Shaping a minibinder against a Lacrimispora DUF3888 protein

A histidine stood just after a pair of prolines in a loop of the target, a DUF3888 domain-containing protein from Lacrimispora. Its ring offered both a flat face and nitrogens capable of hydrogen bonding. A script made swaps in a 91-residue minibinder against this protein, building each candidate on the best design so far. Every structure and every effect on binding was a computational prediction, not a measurement.

Target sequence: MINLSQNNLKDELILSLLNSYITSAINQYYNQYFNSELEVYNYENEVLDITSLNYLTVRIGVFPQIGAHNPVGYDRLTYIVDASGTAILQKYEHLASYEIPPHLKDTITKPLPRN

Starting binder sequence: MSESLEKREGKSFEEKKEMLAFQAIEIAEYAEKEGEVDEEAVKWFVDLVVEIPPEGELADDMIEFIEKQLEKYPGNKAYQELLKRFKEARQ

Here is the predicted structure of the unmutated complex.
């Protein structure tokens, strides 16, 4: 059971180290749809996959939020991490769009895509 | 894939309670800012909460939460309307 606890901590560490990259990527994507910045909460993010074919590759699932914990979508981000520890966004996948609460409709500048 | 996404969207009962409490506060604060209750937002929120499984349990928790908020902010009309509609939905 110690190994299970250590795996969860490793995921938390990865998400912590990538937090600024994830937040930047999310807002760069959603800037075209919203006039307000979105929040990203690490405890909701998930390390989906780690592979090491040519480069260390990490895939993250993210639920960006607007206002008070209102998820707007689900996105999958793929990062290559180099030997210096720098992360490079290789792929941004918008997988789901959710309904925006009525009181926040004025934050929308362009409709979210349907999947 | 859709079922997998829904499972990732799932939250514990306690996490849902906290999120819903913040959403209710946001609606109440929006009403103060705009000077009137957004009736569409109130309806949307009550309908959302009442239907979250197990049916009615989060609505009961929200009633208790809103009663506490009204002790602090007794003149807030959004909390008044939310409470009224939650109680009507639970009858």
């Amino acid at each position: 059971m110690i190994n299970l606890s250590q795996n969860n901590l490793k995921d938390e560490l990865i998400l912590s180290l990538l937090n600024s990259y994830i937040t930047s990527a999310i807002n760069q994507y959603y800037n075209q749809y919203f006039n307000s910045e979105l929040e990203v909460y690490n405890y909701e993010n998930e390390v989906l996959d780690i592979t090491s074919l040519n480069y260390l590759t990490v895939r993250i699932g993210v639920f960006p939020q607007i206002g008070a914990h209102n998820p707007v979508g689900y996105d999958r981000l793929t990062y290559i991490v180099d030997a210096s520890g720098t992360a490079i966004l290789q792929k941004y996948e918008h997988l789901a769009s959710y309904e925006i609460p009525p009181h926040l409709k004025d934050t929308i500048t362009k409709p979210l895509p349907r999947n | 894939m859709s079922e997998s996404l829904e499972k990732r969207e799932g939250k514990s009962f306690e996490e849902k309670k906290e999120m819903l409490a913040f959403q209710a506060i946001e609606i109440a604060e929006y009403a103060e800012k705009e000077g009137e209750v957004d009736e569409e937002a109130v309806k949307w929120f009550v309908d959302l909460v009442v239907e979250i499984p197990p049916e009615g349990e989060l609505a009961d928790d929200m009633i208790e939460f809103i009663e506490k908020q009204l002790e602090k902010y007794p003149g807030n009309k959004a909390y008044q309307e939310l409470l009224k509609r939650f109680k009507e939905a639970r009858q």

The first candidate changed leucine 5 to glycine and arginine 8 to tyrosine in the binder's first helix, and was predicted to bind less potently than the start. Neither design could be placed reliably on the target, so contacts offered no explanation. Glycine tends to loosen helices, which may have contributed.

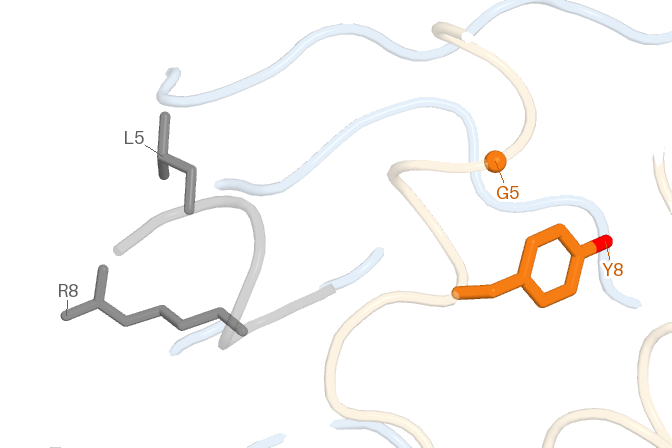
Leucine 5 to glycine and arginine 8 to tyrosine, with the old binder overlaid on the new pose, old side chains gray, new ones orange, and no target residue (blue elsewhere) near enough to draw. Dashes in these pictures mark polar contacts in a single prediction; the discussion ignores those that don't recur across predictions.

The second candidate changed glutamate 9 to lysine in the first helix and glutamate 26 to aspartate in the second. With the start as the baseline, the pair lowered predicted affinity. One swap reversed a charge and the other shortened an acidic side chain, but no dependable complex showed what either did.

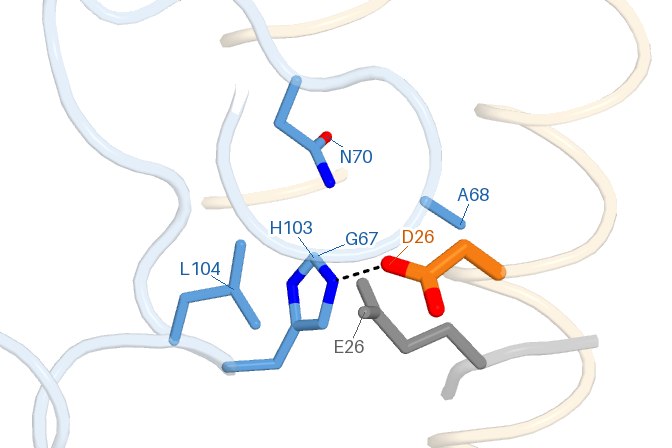
Glutamate 26 to aspartate, beside target Gly67, Ala68, Asn70, His103 and Leu104.

With arginine 8 to lysine and glutamine 23 to tyrosine installed, the third candidate was expected to be an inferior binder to the start. Position 8 kept its charge, while position 23, in the second helix, traded an amide for a bulky ring. The binding geometry stayed uncertain, as did the cause.

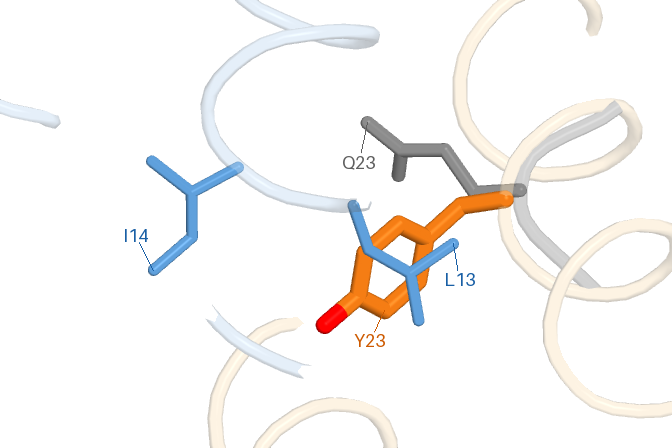
Glutamine 23 to tyrosine near target Leu13 and Ile14, with the old binder overlaid on the new pose.

Serine 4 to glycine, in the binder's opening loop, left the fourth candidate about as potent as the start in the predictions. Removing the side chain should have freed the backbone, but no clear placement emerged, and the swap was not kept.

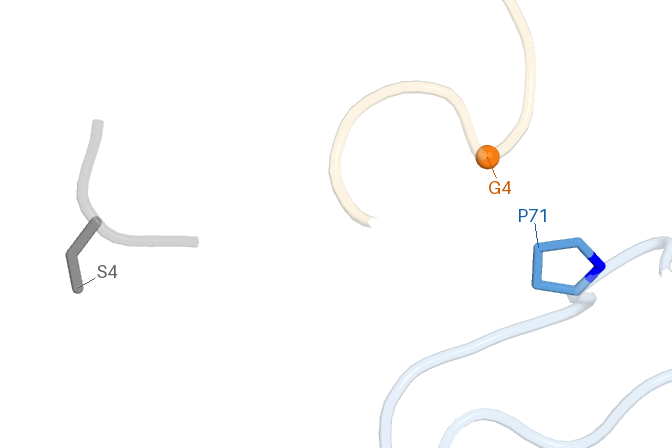
Serine 4 to glycine near target Pro71, with the old binder overlaid on the new pose.

The fifth candidate changed lysine 11 to arginine, in the loop after the first helix, and glutamate 40 to leucine, in the third helix. Computed affinity fell below that of the start, which remained the best design so far. Without a trustworthy complex, neither the reshaped positive group nor the lost acid could be blamed.

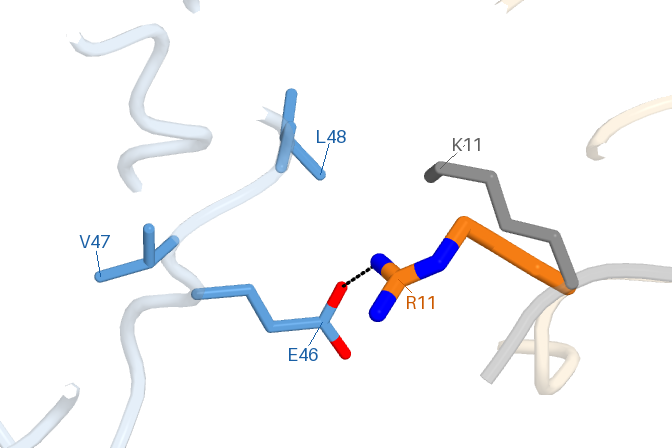
Lysine 11 to arginine near target Glu46, Val47 and Leu48, with the old binder overlaid on the new pose.

With the loop swaps glutamate 3 to arginine and lysine 11 to isoleucine, the sixth candidate was predicted to be a superior binder to the start. It now had a well-defined position, with its Ile11 against target Glu44, although Arg3 made no consistent contact. Reversing the charge at position 3 may have suited the site's glutamates, but the swaps were not tested separately. Both were carried forward.

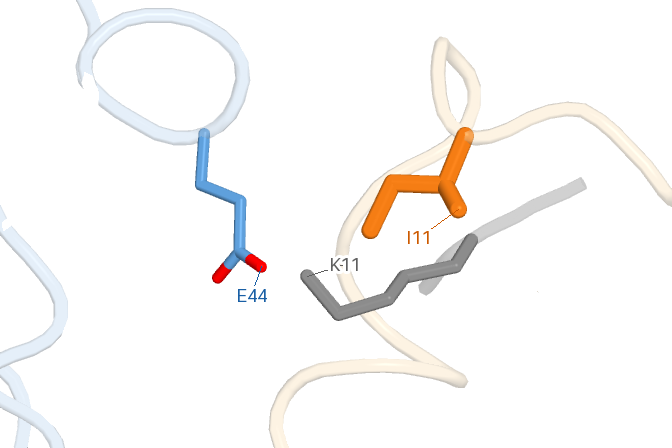
Lysine 11 to isoleucine, beside target Glu44.

The seventh candidate changed glutamine 23 to phenylalanine and glutamate 26 to phenylalanine, rendering the modelled binder far less potent than the best design so far. Binder Gln23 had hydrogen-bonded to target Asn70 and the backbone of His69. Binder Glu26 had nestled against target Gly67, Ala68, His103 and Leu104, hydrogen-bonding to Asn70, His103 and the Ala68 backbone. Phenylalanine side chains could supply none of those bonds, a likely reason the binder lost its defined position.

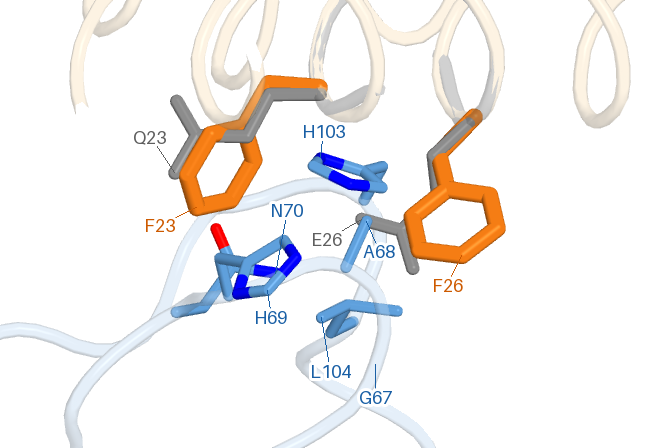
Glutamine 23 and glutamate 26 to phenylalanine, overlaid on the earlier pose among target Ala68, His69, Asn70 and His103.

In the eighth candidate, tryptophan 44 to leucine sharply lowered predicted affinity relative to the best design so far. From the binder's third helix, Trp44 had rested on target Pro101 and Pro102, whereas the leucine variant had no reliable placement. Proline rings pair well with broad aromatic faces, which a small branched side chain probably could not mimic. Here the loss belonged to a single swap.

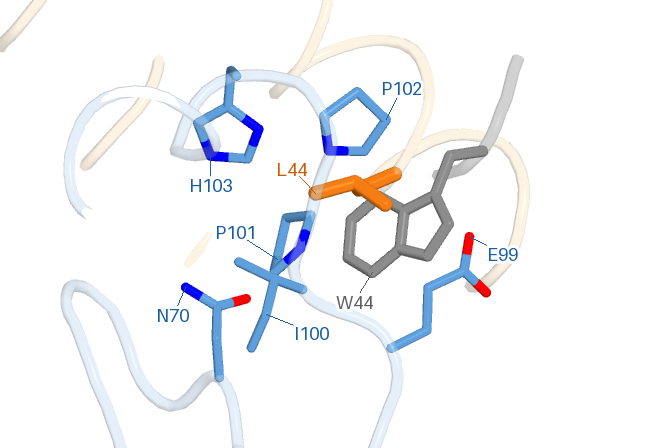
Tryptophan 44 to leucine, overlaid on the earlier pose near target Asn70 and Glu99 through His103.

With methionine 19 to serine and tryptophan 44 to leucine installed, the ninth candidate was expected to bind far more weakly than the best design so far. Met19, in the binder's second helix, had lain against target Tyr43 and His69, and now no convincing complex formed. Since the leucine swap alone had caused a large drop, the serine's share was unknown.

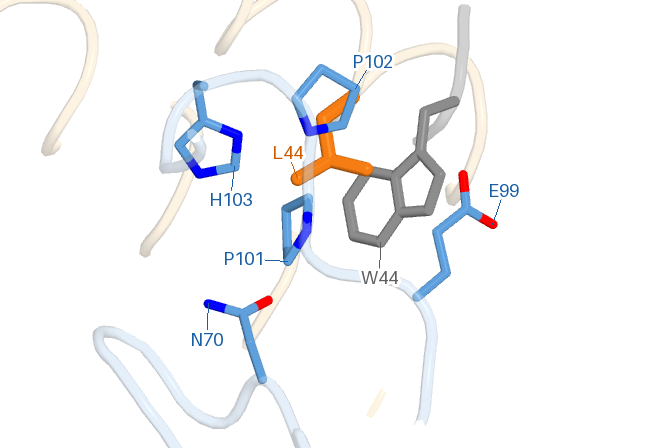
Tryptophan 44 to leucine, overlaid on the earlier pose near target Glu99, Pro101, Pro102 and His103.

The tenth candidate changed lysine 7 to tyrosine and methionine 19 to isoleucine. It was predicted to be more potent than the best design so far, and replaced it. In the binder's first helix, Lys7 had only grazed target Phe63 and Tyr98, whereas Tyr7 settled against both and against Pro71, a patch plausibly better suited to a ring. Binder Ile19 kept the contact with target His69 but not Tyr43, and binder Gln23 gained a hydrogen bond to the target's Ala68 backbone. Either swap could have contributed.

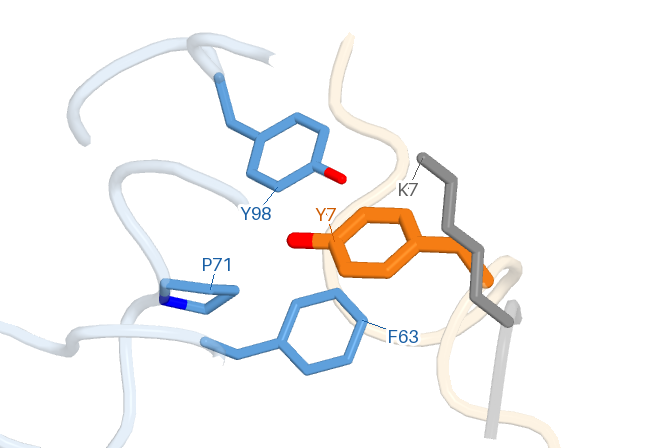
Lysine 7 to tyrosine, beside target Phe63, Pro71 and Tyr98.

The eleventh candidate changed tyrosine 7 to arginine and arginine 8 to leucine. Against the new baseline, computed affinity fell steeply. Binder Arg8 had formed a salt bridge with target Glu44, hydrogen-bonded to Gln65 and leaned on Phe63 and Pro71. Losing its polar group along with the neighboring ring probably undermined the first helix's hold, and the variant could not be placed with confidence.

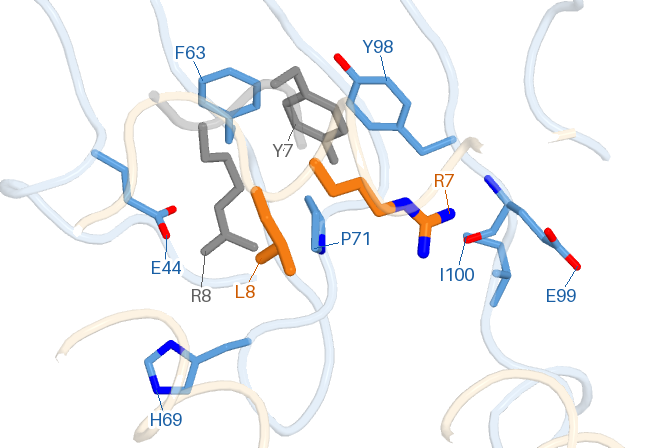
Tyrosine 7 to arginine and arginine 8 to leucine, overlaid on the earlier pose near target Glu44, Phe63, Pro71 and Tyr98.

With alanine 41 to histidine and tryptophan 44 to methionine in its third helix, the twelfth candidate was predicted to be a far poorer binder than the best design so far. Its position became uncertain. Binder Ala41 had fitted against target His103, where a larger residue may have been crowded, and methionine lacked the flat face that tryptophan had offered the target's prolines.

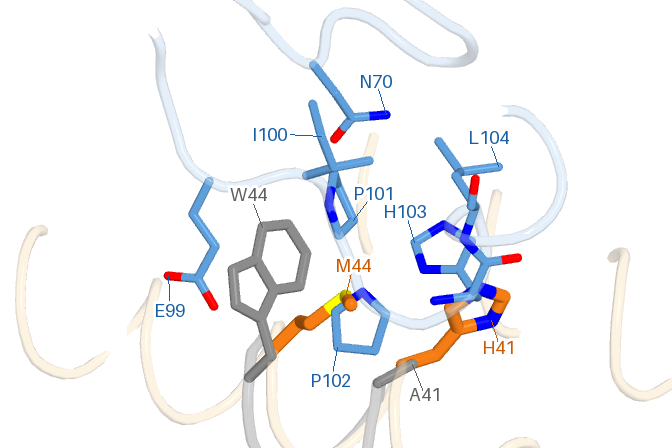
Alanine 41 to histidine and tryptophan 44 to methionine, overlaid on the earlier pose near target Asn70 and Glu99 through Leu104.

The thirteenth candidate repeated serine 4 to glycine, which this time made the modelled binder more potent than the best design so far and was kept. Ser4 had rested on target Pro71, while Gly4 merely brushed Tyr98. Binder Met1 gained contact with target Tyr98 and Glu99, and binder Trp44 gained a hydrogen bond to Glu99. Meanwhile, binder Tyr7 and Asp38 lost their packing against target Tyr98 and His103, respectively. Added flexibility may have let the binder's tip resettle, a benefit perhaps unavailable in the poorly placed starting design.

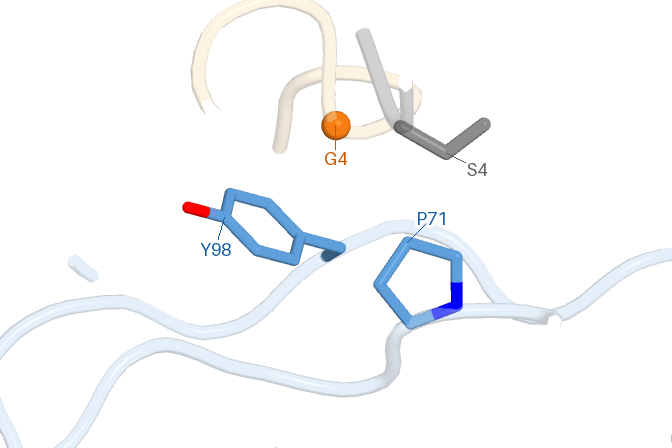
Serine 4 to glycine, beside target Pro71 and Tyr98.

The fourteenth candidate changed arginine 8 to tyrosine and isoleucine 11 to lysine. Together they raised predicted affinity over the best design so far, and both were retained. By then binder Arg8 only skimmed target Pro71, and Tyr8 was similarly peripheral, near His69 and Pro71. Binder Ile11 no longer had a steady partner, whereas the restored Lys11 formed a salt bridge with target Glu44. Binder Glu6 also gained contact with target Phe63. These gains may have outweighed binder Gln23 losing its contacts with target Ala68 and its hydrogen bond to Asn70.

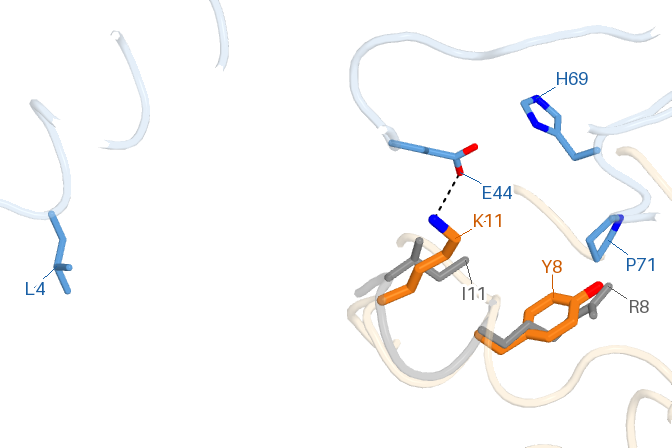
Arginine 8 to tyrosine and isoleucine 11 to lysine, with target Leu4, Glu44, His69 and Pro71.

Lysine 11 to arginine and glutamate 26 to tryptophan rendered the fifteenth candidate far less potent, by prediction, than the best design so far. No dependable complex remained. Arginine could in principle have kept the salt bridge to target Glu44, so the likelier cause, though not isolated, was a bulky ring replacing the carboxylate that had bonded to target Ala68, Asn70 and His103.

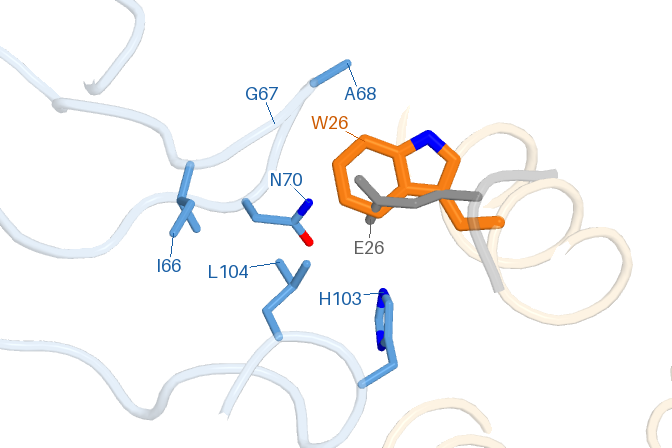
Glutamate 26 to tryptophan, among target Ile66, Gly67, Ala68, Asn70, His103 and Leu104.

With isoleucine 27 to alanine and tryptophan 44 to leucine installed, the sixteenth candidate was expected to be a much weaker binder than the best design so far. Ile27, in the binder's second helix, had touched target His103, while Trp44 had covered target Glu99, Pro101 and Pro102 and hydrogen-bonded to Glu99. Shrinking both left no clear binding geometry, although losing the tryptophan might have been enough.

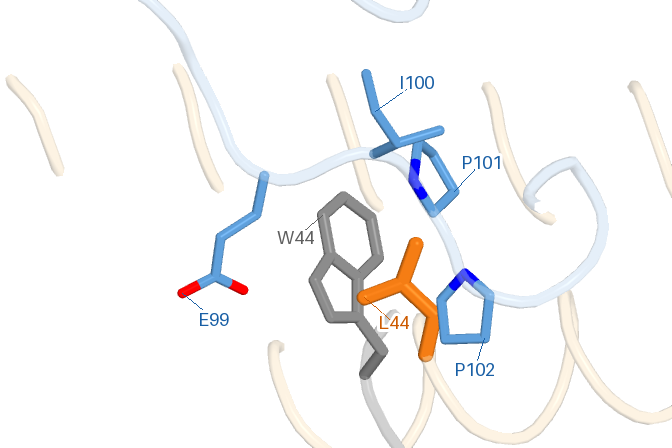
Tryptophan 44 to leucine, overlaid on the earlier pose near target Glu99, Ile100, Pro101 and Pro102.

The best design overall was the fourteenth candidate, with a confidently modelled interface and far better predicted binding than the start. It carried glutamate 3 to arginine, serine 4 to glycine, lysine 7 to tyrosine, arginine 8 to tyrosine and methionine 19 to isoleucine.

Final binder sequence: MSRGLEYYEGKSFEEKKEILAFQAIEIAEYAEKEGEVDEEAVKWFVDLVVEIPPEGELADDMIEFIEKQLEKYPGNKAYQELLKRFKEARQ

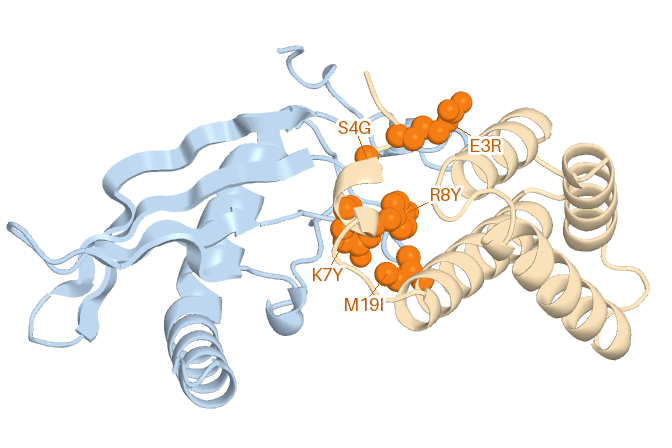
The whole final complex, with the target pale blue, the binder pale orange and side chains that differ from the start as orange spheres.

Against this target, the predictions favored a binder that surrounded His103 and engaged the nearby loops. Binder Glu26 supplied hydrogen-bond acceptors for target His103, Asn70 and the Ala68 backbone, while binder Ile27, Tyr30 and the small Ala41 enclosed the histidine. The clearest preference was for tryptophan at binder position 44, lying over target Pro101 and Pro102 and bonding to Glu99. Target His69 met the binder's nonpolar Ile19 and Phe22, with polar Gln23 bonding to its backbone.

Around that center, the favored design placed aromatic Tyr7 against target Phe63 and Pro71, with hydrogen bonds to Glu44 and Gln65. Its opening loop, containing Gly4, ran alongside target Ser97 through Glu99. Binder Arg3, Lys11 and Glu40 met opposite charges at target Glu99, Glu44 and Lys105, respectively. The predictions argued most directly against leucine at position 44. On the evidence of paired swaps only, they also disfavored aromatic rings at positions 23 and 26, added bulk at 41, and the joint loss of the ring at 7 and the polar group at 8.